# Designing a minibinder for an Activator of Hsp90 ATPase homologue domain

The target is Activator of Hsp90 ATPase homologue 1/2-like C-terminal domain-containing protein.

Target sequence: MNETRSVVVEREIAHPPEKIWRALTQPHLMEEWLMKNDFSPVVGHRFNLRGEWGGVLDCEVLAVEPNKRLSYAWNFAHEDPAYDLKSVVTFTLVPTSTGTQLRMEQVGFRPDQRQAYGGAKAGWQQFFENLERVLAGLN

Starting minibinder, 64 residues: MVKKIYNIGKKYLKTQSKKLDKKFLKLLKEYDKDNPSDEFTKDEVKLAMIYWKAMIEYRGKLKD

The two are predicted to dock like this:
Amino acid sequence: MNETRSVVVEREIAHPPEKIWRALTQPHLMEEWLMKNDFSPVVGHRFNLRGEWGGVLDCEVLAVEPNKRLSYAWNFAHEDPAYDLKSVVTFTLVPTSTGTQLRMEQVGFRPDQRQAYGGAKAGWQQFFENLERVLAGLN
Amino acid sequence: MVKKIYNIGKKYLKTQSKKLDKKFLKLLKEYDKDNPSDEFTKDEVKLAMIYWKAMIEYRGKLKD
């Protein structure tokens, strides 16, 4: 039985699901809180997330439920396979009386990927802090 | 130990050195073998963030 771990980050966000959905799915908004990209919300669409200094993630859209759920593969290939990452990121949006409960789950961290797991836990907190700032400036 | 590895990782990110990248990854692997806990100290979180940056943001410009 293969074990993998997941990272979960959740926030109550004082914005409606439709506004958050725009920030999760429009490339120019995603660039502001996440990374440069050629995202399109079409199941099977392959795209990249590109770091400022040349890092590249290989991604593929797995699920699109407008304003409710978005999922895509989040993969990194390293020249040494011990450092490869094969993972899936899923966002869920649930309306609340004051806004939206936004949840991200990234699954697929092997037990020997402790640093990737720890980095994702901290990195997604930073991404969501940036996302809230983007949303505050967006109409 | 964590602080020493962190400083090597910071120097790697600043210089994009292949030698420091290899050293950084080797020391991390050795550290993680002896420290398998899923609970991260504050210093270990900083170290994991350096790893995250190294793998995502800085891979394309490594130098000899």

Every structure and outcome here is a computed prediction, with nothing measured in a laboratory.

## The binder's second and third helices

What happens when the binder takes L28V and D64N? The pair is predicted to be highly advantageous, and this design becomes the template for further substitutions. Val28, in helix 2, touches target Gln115 as leucine did, while terminal position 64 has no steady partner either way. Elsewhere, binder Asp21 and Leu25 reach target His78, and binder Lys29 meets target Tyr83. The smaller valine may let helix 2 settle differently, though neither substitution is tested alone.

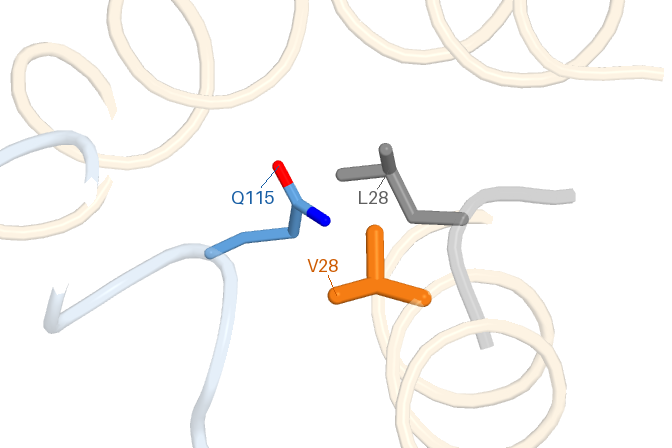
L28V beside target Gln115, with the old side chain gray, the new one orange and target residues blue. Each close-up shows one of several predicted models, with close polar atoms joined by dashes; the text counts only contacts that most of the models share.

What about K10I with A48S? The predicted effect is neutral, and the template stays. Position 10, in helix 1, makes no steady target contact before or after. In helix 3, the small Ser48 fits against target Gln115 and Gly118 just as alanine does.

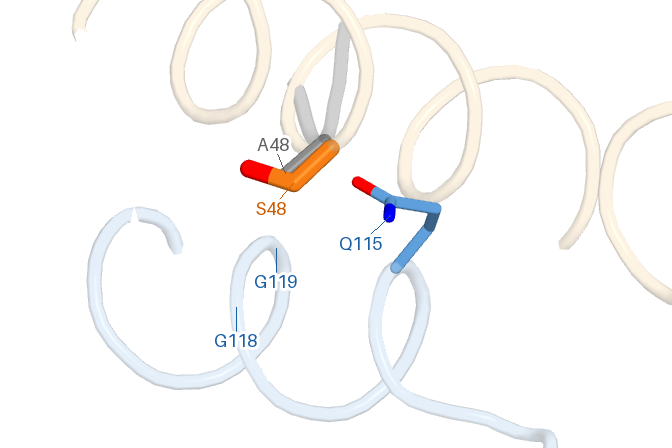
A48S with target Gln115, Gly118 and Gly119.

And if A48S comes with M55I? This design is predicted to be severely damaging. In helix 3, Met55 touches target Phe76 and Leu85, but isoleucine loses Leu85. Since serine is tolerated in the previous design, the likelier cause is that a shorter, branched side chain cannot match methionine's flexible reach.

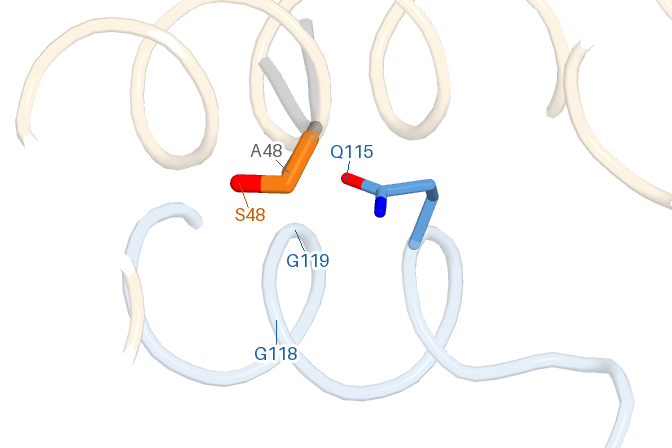
A48S near target Gln115, Gly118 and Gly119.

## The loops on either side of helix 3

How does the binder respond to D32L, in helix 2, and S37W, in the following loop? The combination is predicted to be deleterious. Trp37 spreads over a target patch including Phe109, Pro111 and Tyr117, but Leu32 cannot make aspartate's hydrogen bonds to target Arg114 and Gln115. Binder Glu44 also loses its salt bridge to that arginine. The added surface apparently fails to repay the lost polar contacts.

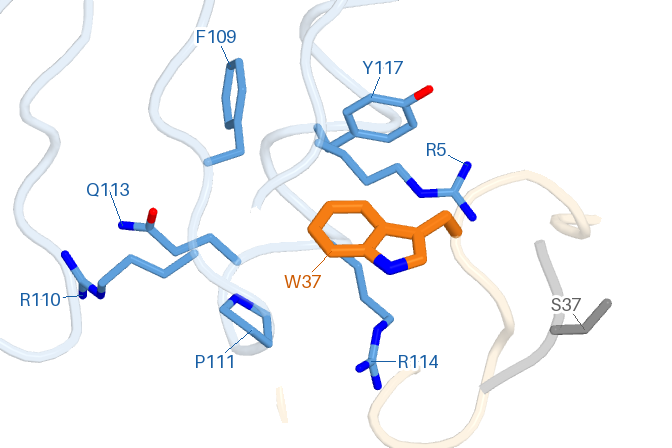
S37W with target Arg5, Phe109, Pro111, Arg114 and Tyr117, the old binder laid onto the new pose.

What follows from L47N and Y58S? They are predicted to be very damaging, leaving no reliable placement for the binder. In the template, Leu47 of helix 3 touches target Gln115, and Tyr58, just past that helix, lies against target Phe76 and His78. Small polar replacements plausibly remove needed packing, but their effects cannot be separated.

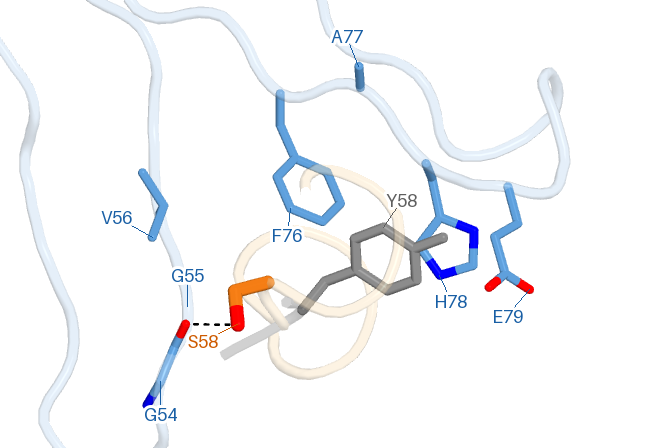
Y58S with target Val56, Phe76, His78 and Glu79.

Suppose A48S is paired with R59K: what then? The prediction is beneficial, and both substitutions enter the template. Lys59, in the C-terminal loop, keeps arginine's hydrogen bond to the backbone of target Trp53 and its contact with target Gly54. Ser48 stays against target Gln115 and Gly118 but loses a backbone hydrogen bond, while binder Lys29 gains contact with target Asp112. These small shifts do not clearly explain the gain.

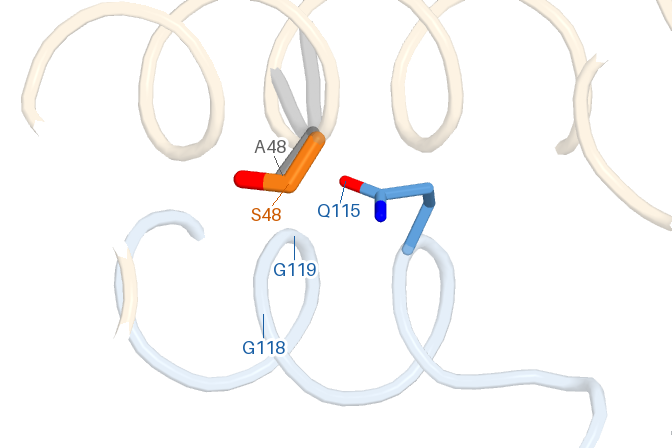
A48S alongside target Gln115, Gly118 and Gly119.

What do F40A and M55Y do to this template? They are predicted to be strongly deleterious, and no dependable complex emerges. Alanine removes a loop ring that rests on target Arg114, Tyr117 and Gly118. Tyrosine puts a rigid ring where methionine meets target Phe76 and Leu85. Either could be responsible.

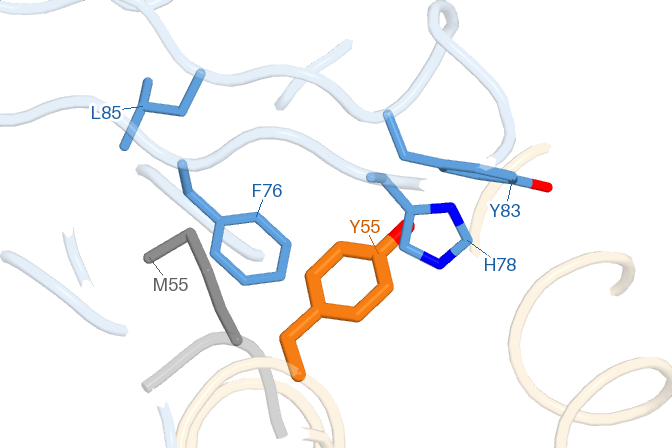
M55Y with target Phe76, His78, Tyr83 and Leu85.

What if two glutamates change, through E39K and E44Y? The pair is predicted to be tolerated, though it is not carried forward. Loop position 39 loses its backbone hydrogen bond to target Arg114, and position 44, in helix 3, loses its salt bridge. Compensation may come from Tyr44, which hydrogen-bonds to the target backbone at Arg114 and Gly118, and from binder Asp32 and Asp38, which now pair with the arginine.

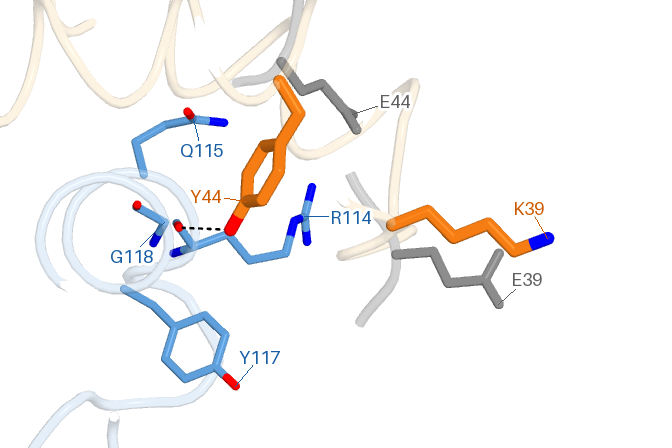
E44Y and E39K with target Arg114, Gln115, Tyr117 and Gly118.

## The middle of helix 3

How do S37Q and W52F fare? They come out neutral in the prediction, leaving the template unchanged. Gln37 preserves the loop's backbone hydrogen bond to target Arg114. Phe52 covers target Trp74, Gly119, Ala120 and Gly123 as tryptophan does, and adds target Phe127. Glycine and alanine leave a helix surface open, which probably suits either flat ring.

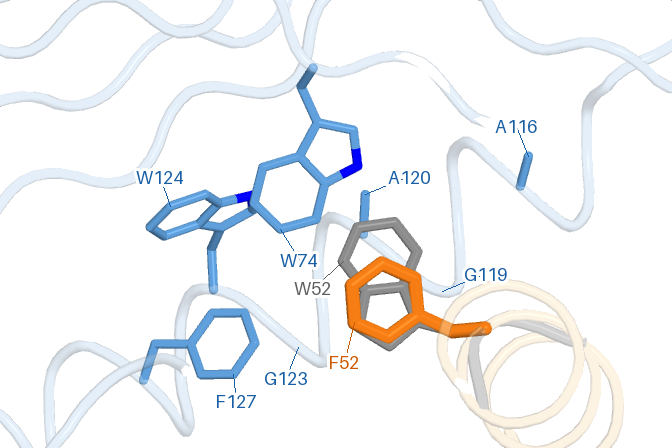
W52F with target Trp74, Gly119, Ala120, Gly123 and Phe127.

What comes of introducing charges with L25D and W52K? The predicted result is highly damaging, with the binder's position left uncertain. The template's Leu25, in helix 2, lies against target His78 and Tyr83, and its Trp52 covers a largely nonpolar patch. Burying a charge at either site is probably costly.

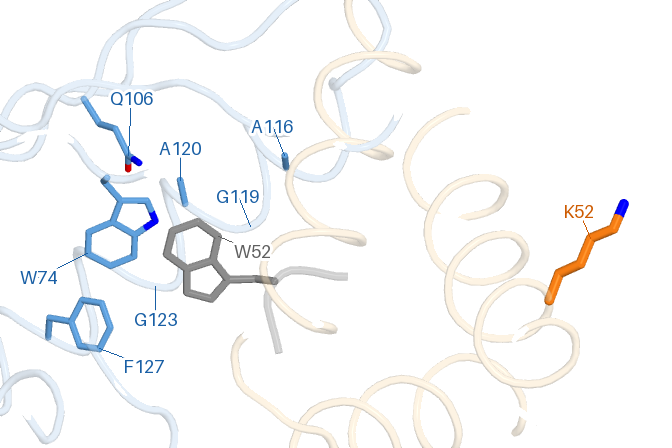
W52K laid onto the earlier design's pose, with target Trp74, Gly119, Ala120 and Gly123.

And S48A together with W52M? This too is predicted to be strongly deleterious. The binder shifts, Ala48 only grazes the target, and Met52 meets target Ala116 and Gly119 but misses target Trp74. Because Ala48 serves in earlier templates, losing the aromatic ring is the likelier cause: hydrophobicity alone seems insufficient at position 52.

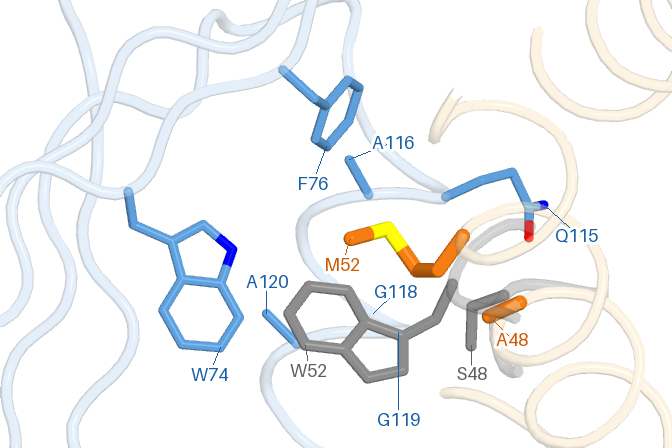
W52M and S48A with target Trp74, Gln115, Ala116, Gly118 and Gly119.

Where do S48L and W52Y lead? The outcome is predicted to be severely damaging, with no trustworthy binding arrangement. Leucine may crowd the space beside target Gln115 and Gly118, where alanine and serine fit. Tyrosine keeps a ring but may bury its hydroxyl without a partner. The design cannot distinguish these explanations.

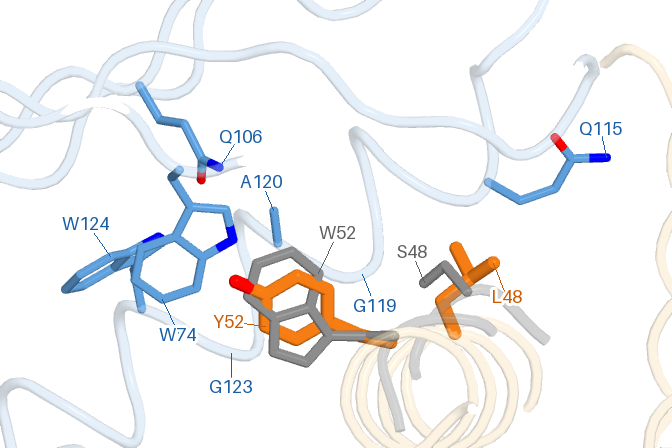
W52Y and S48L with target Trp74, Gln106, Gln115 and Gly119.

## Around target Trp53, Tyr83 and Arg114

What is the effect of E44N and K53R, both in helix 3? They are predicted to be deleterious. Arg53 retains lysine's salt bridge to target Glu52 and its contact with target Trp53. Asn44 gives up the bridge to target Arg114 and scarcely reaches the target. Unlike tyrosine, it offers little in exchange, which may explain the difference.

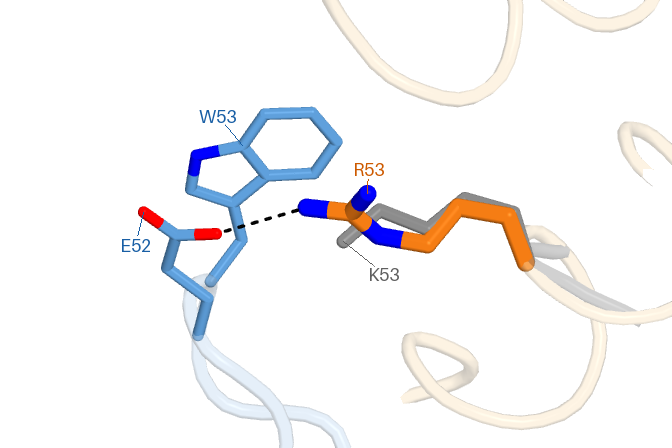
K53R with target Glu52 and Trp53.

How about L25H with F40P? These are predicted to be tolerated, and the template stands. His25 keeps leucine's contacts with target His78 and Tyr83. Pro40 merely brushes target Arg114, so the phenylalanine ring appears dispensable here, for reasons the contacts do not reveal.

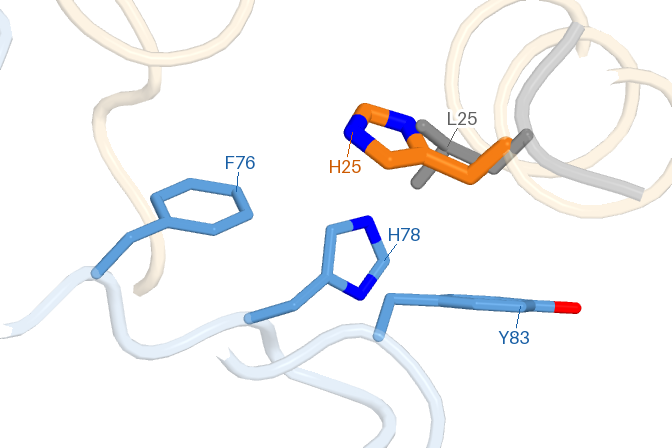
L25H with target Phe76, His78 and Tyr83.

What happens at the end of helix 3 with M55W and E57S? The prediction is strongly damaging. Trp55 keeps target Phe76 and Leu85 and adds target Tyr83 and Ala116, but binder Trp52 loses target Trp74. Ser57 forfeits glutamate's hydrogen bonds to the target backbone from Glu52 to Gly55. Crowding, lost hydrogen bonds or both could outweigh the new contacts.

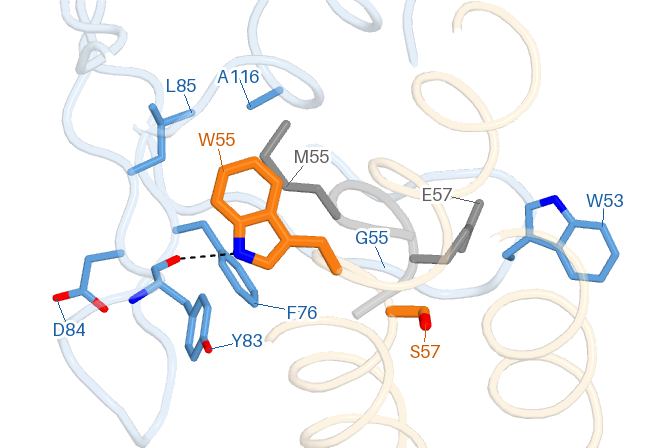
M55W and E57S with target Trp53, Gly55, Phe76, Tyr83 and Leu85.

What do L13A and F40L bring? Together they are predicted to be highly deleterious. Ala13 loses the contact that leucine makes from helix 1 to target Trp53, and Leu40 retains only target Gly118. The tolerance of Pro40 points toward L13A, although proline and leucine may shape the loop differently.

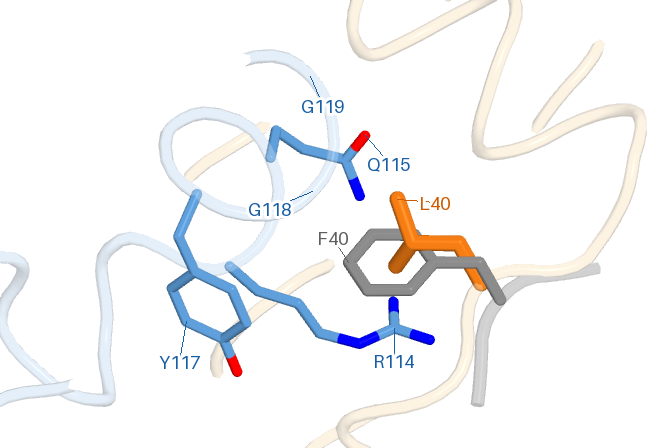
F40L with target Arg114, Tyr117 and Gly118.

## The whole interface

The best design carries L28V, A48S, R59K and D64N, a set predicted to be highly advantageous over the start, with a confidently modelled interface.

Final sequence: MVKKIYNIGKKYLKTQSKKLDKKFLKLVKEYDKDNPSDEFTKDEVKLSMIYWKAMIEYKGKLKN

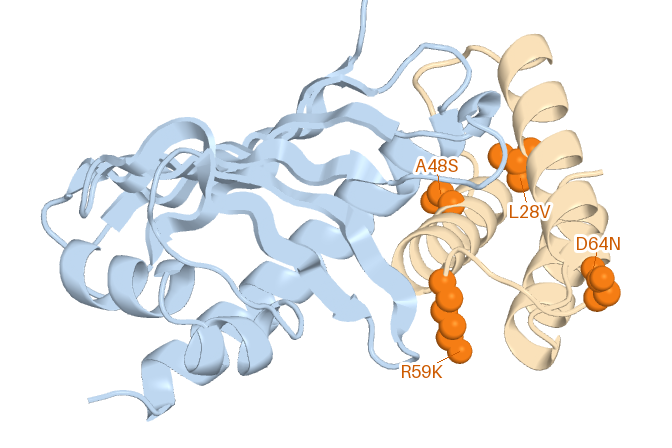
The final complex, target pale blue and binder pale orange, with side chains that differ from the start as orange spheres.

So what does this target want? Since substitutions come in pairs, preferences at single positions remain inferences. Along binder helix 3, the predictions favor small alanine or serine at 48, tryptophan or phenylalanine at 52 against target Trp74, and flexible methionine at 55 against target Phe76 and Leu85. Around this core, they favor binder Val28 and Lys59, with packing retained from Leu13, Leu47, Tyr58 and leucine or histidine at 25.

They also favor polar partners: binder Asp32 for target Arg114 and Gln115, glutamate or tyrosine at 44 for the same arginine, and binder Glu57 for the target backbone around Trp53. They argue against charges at 25 and 52, bulk at 48, branched or aromatic side chains at 55, and trading established hydrogen bonds for more hydrophobic surface.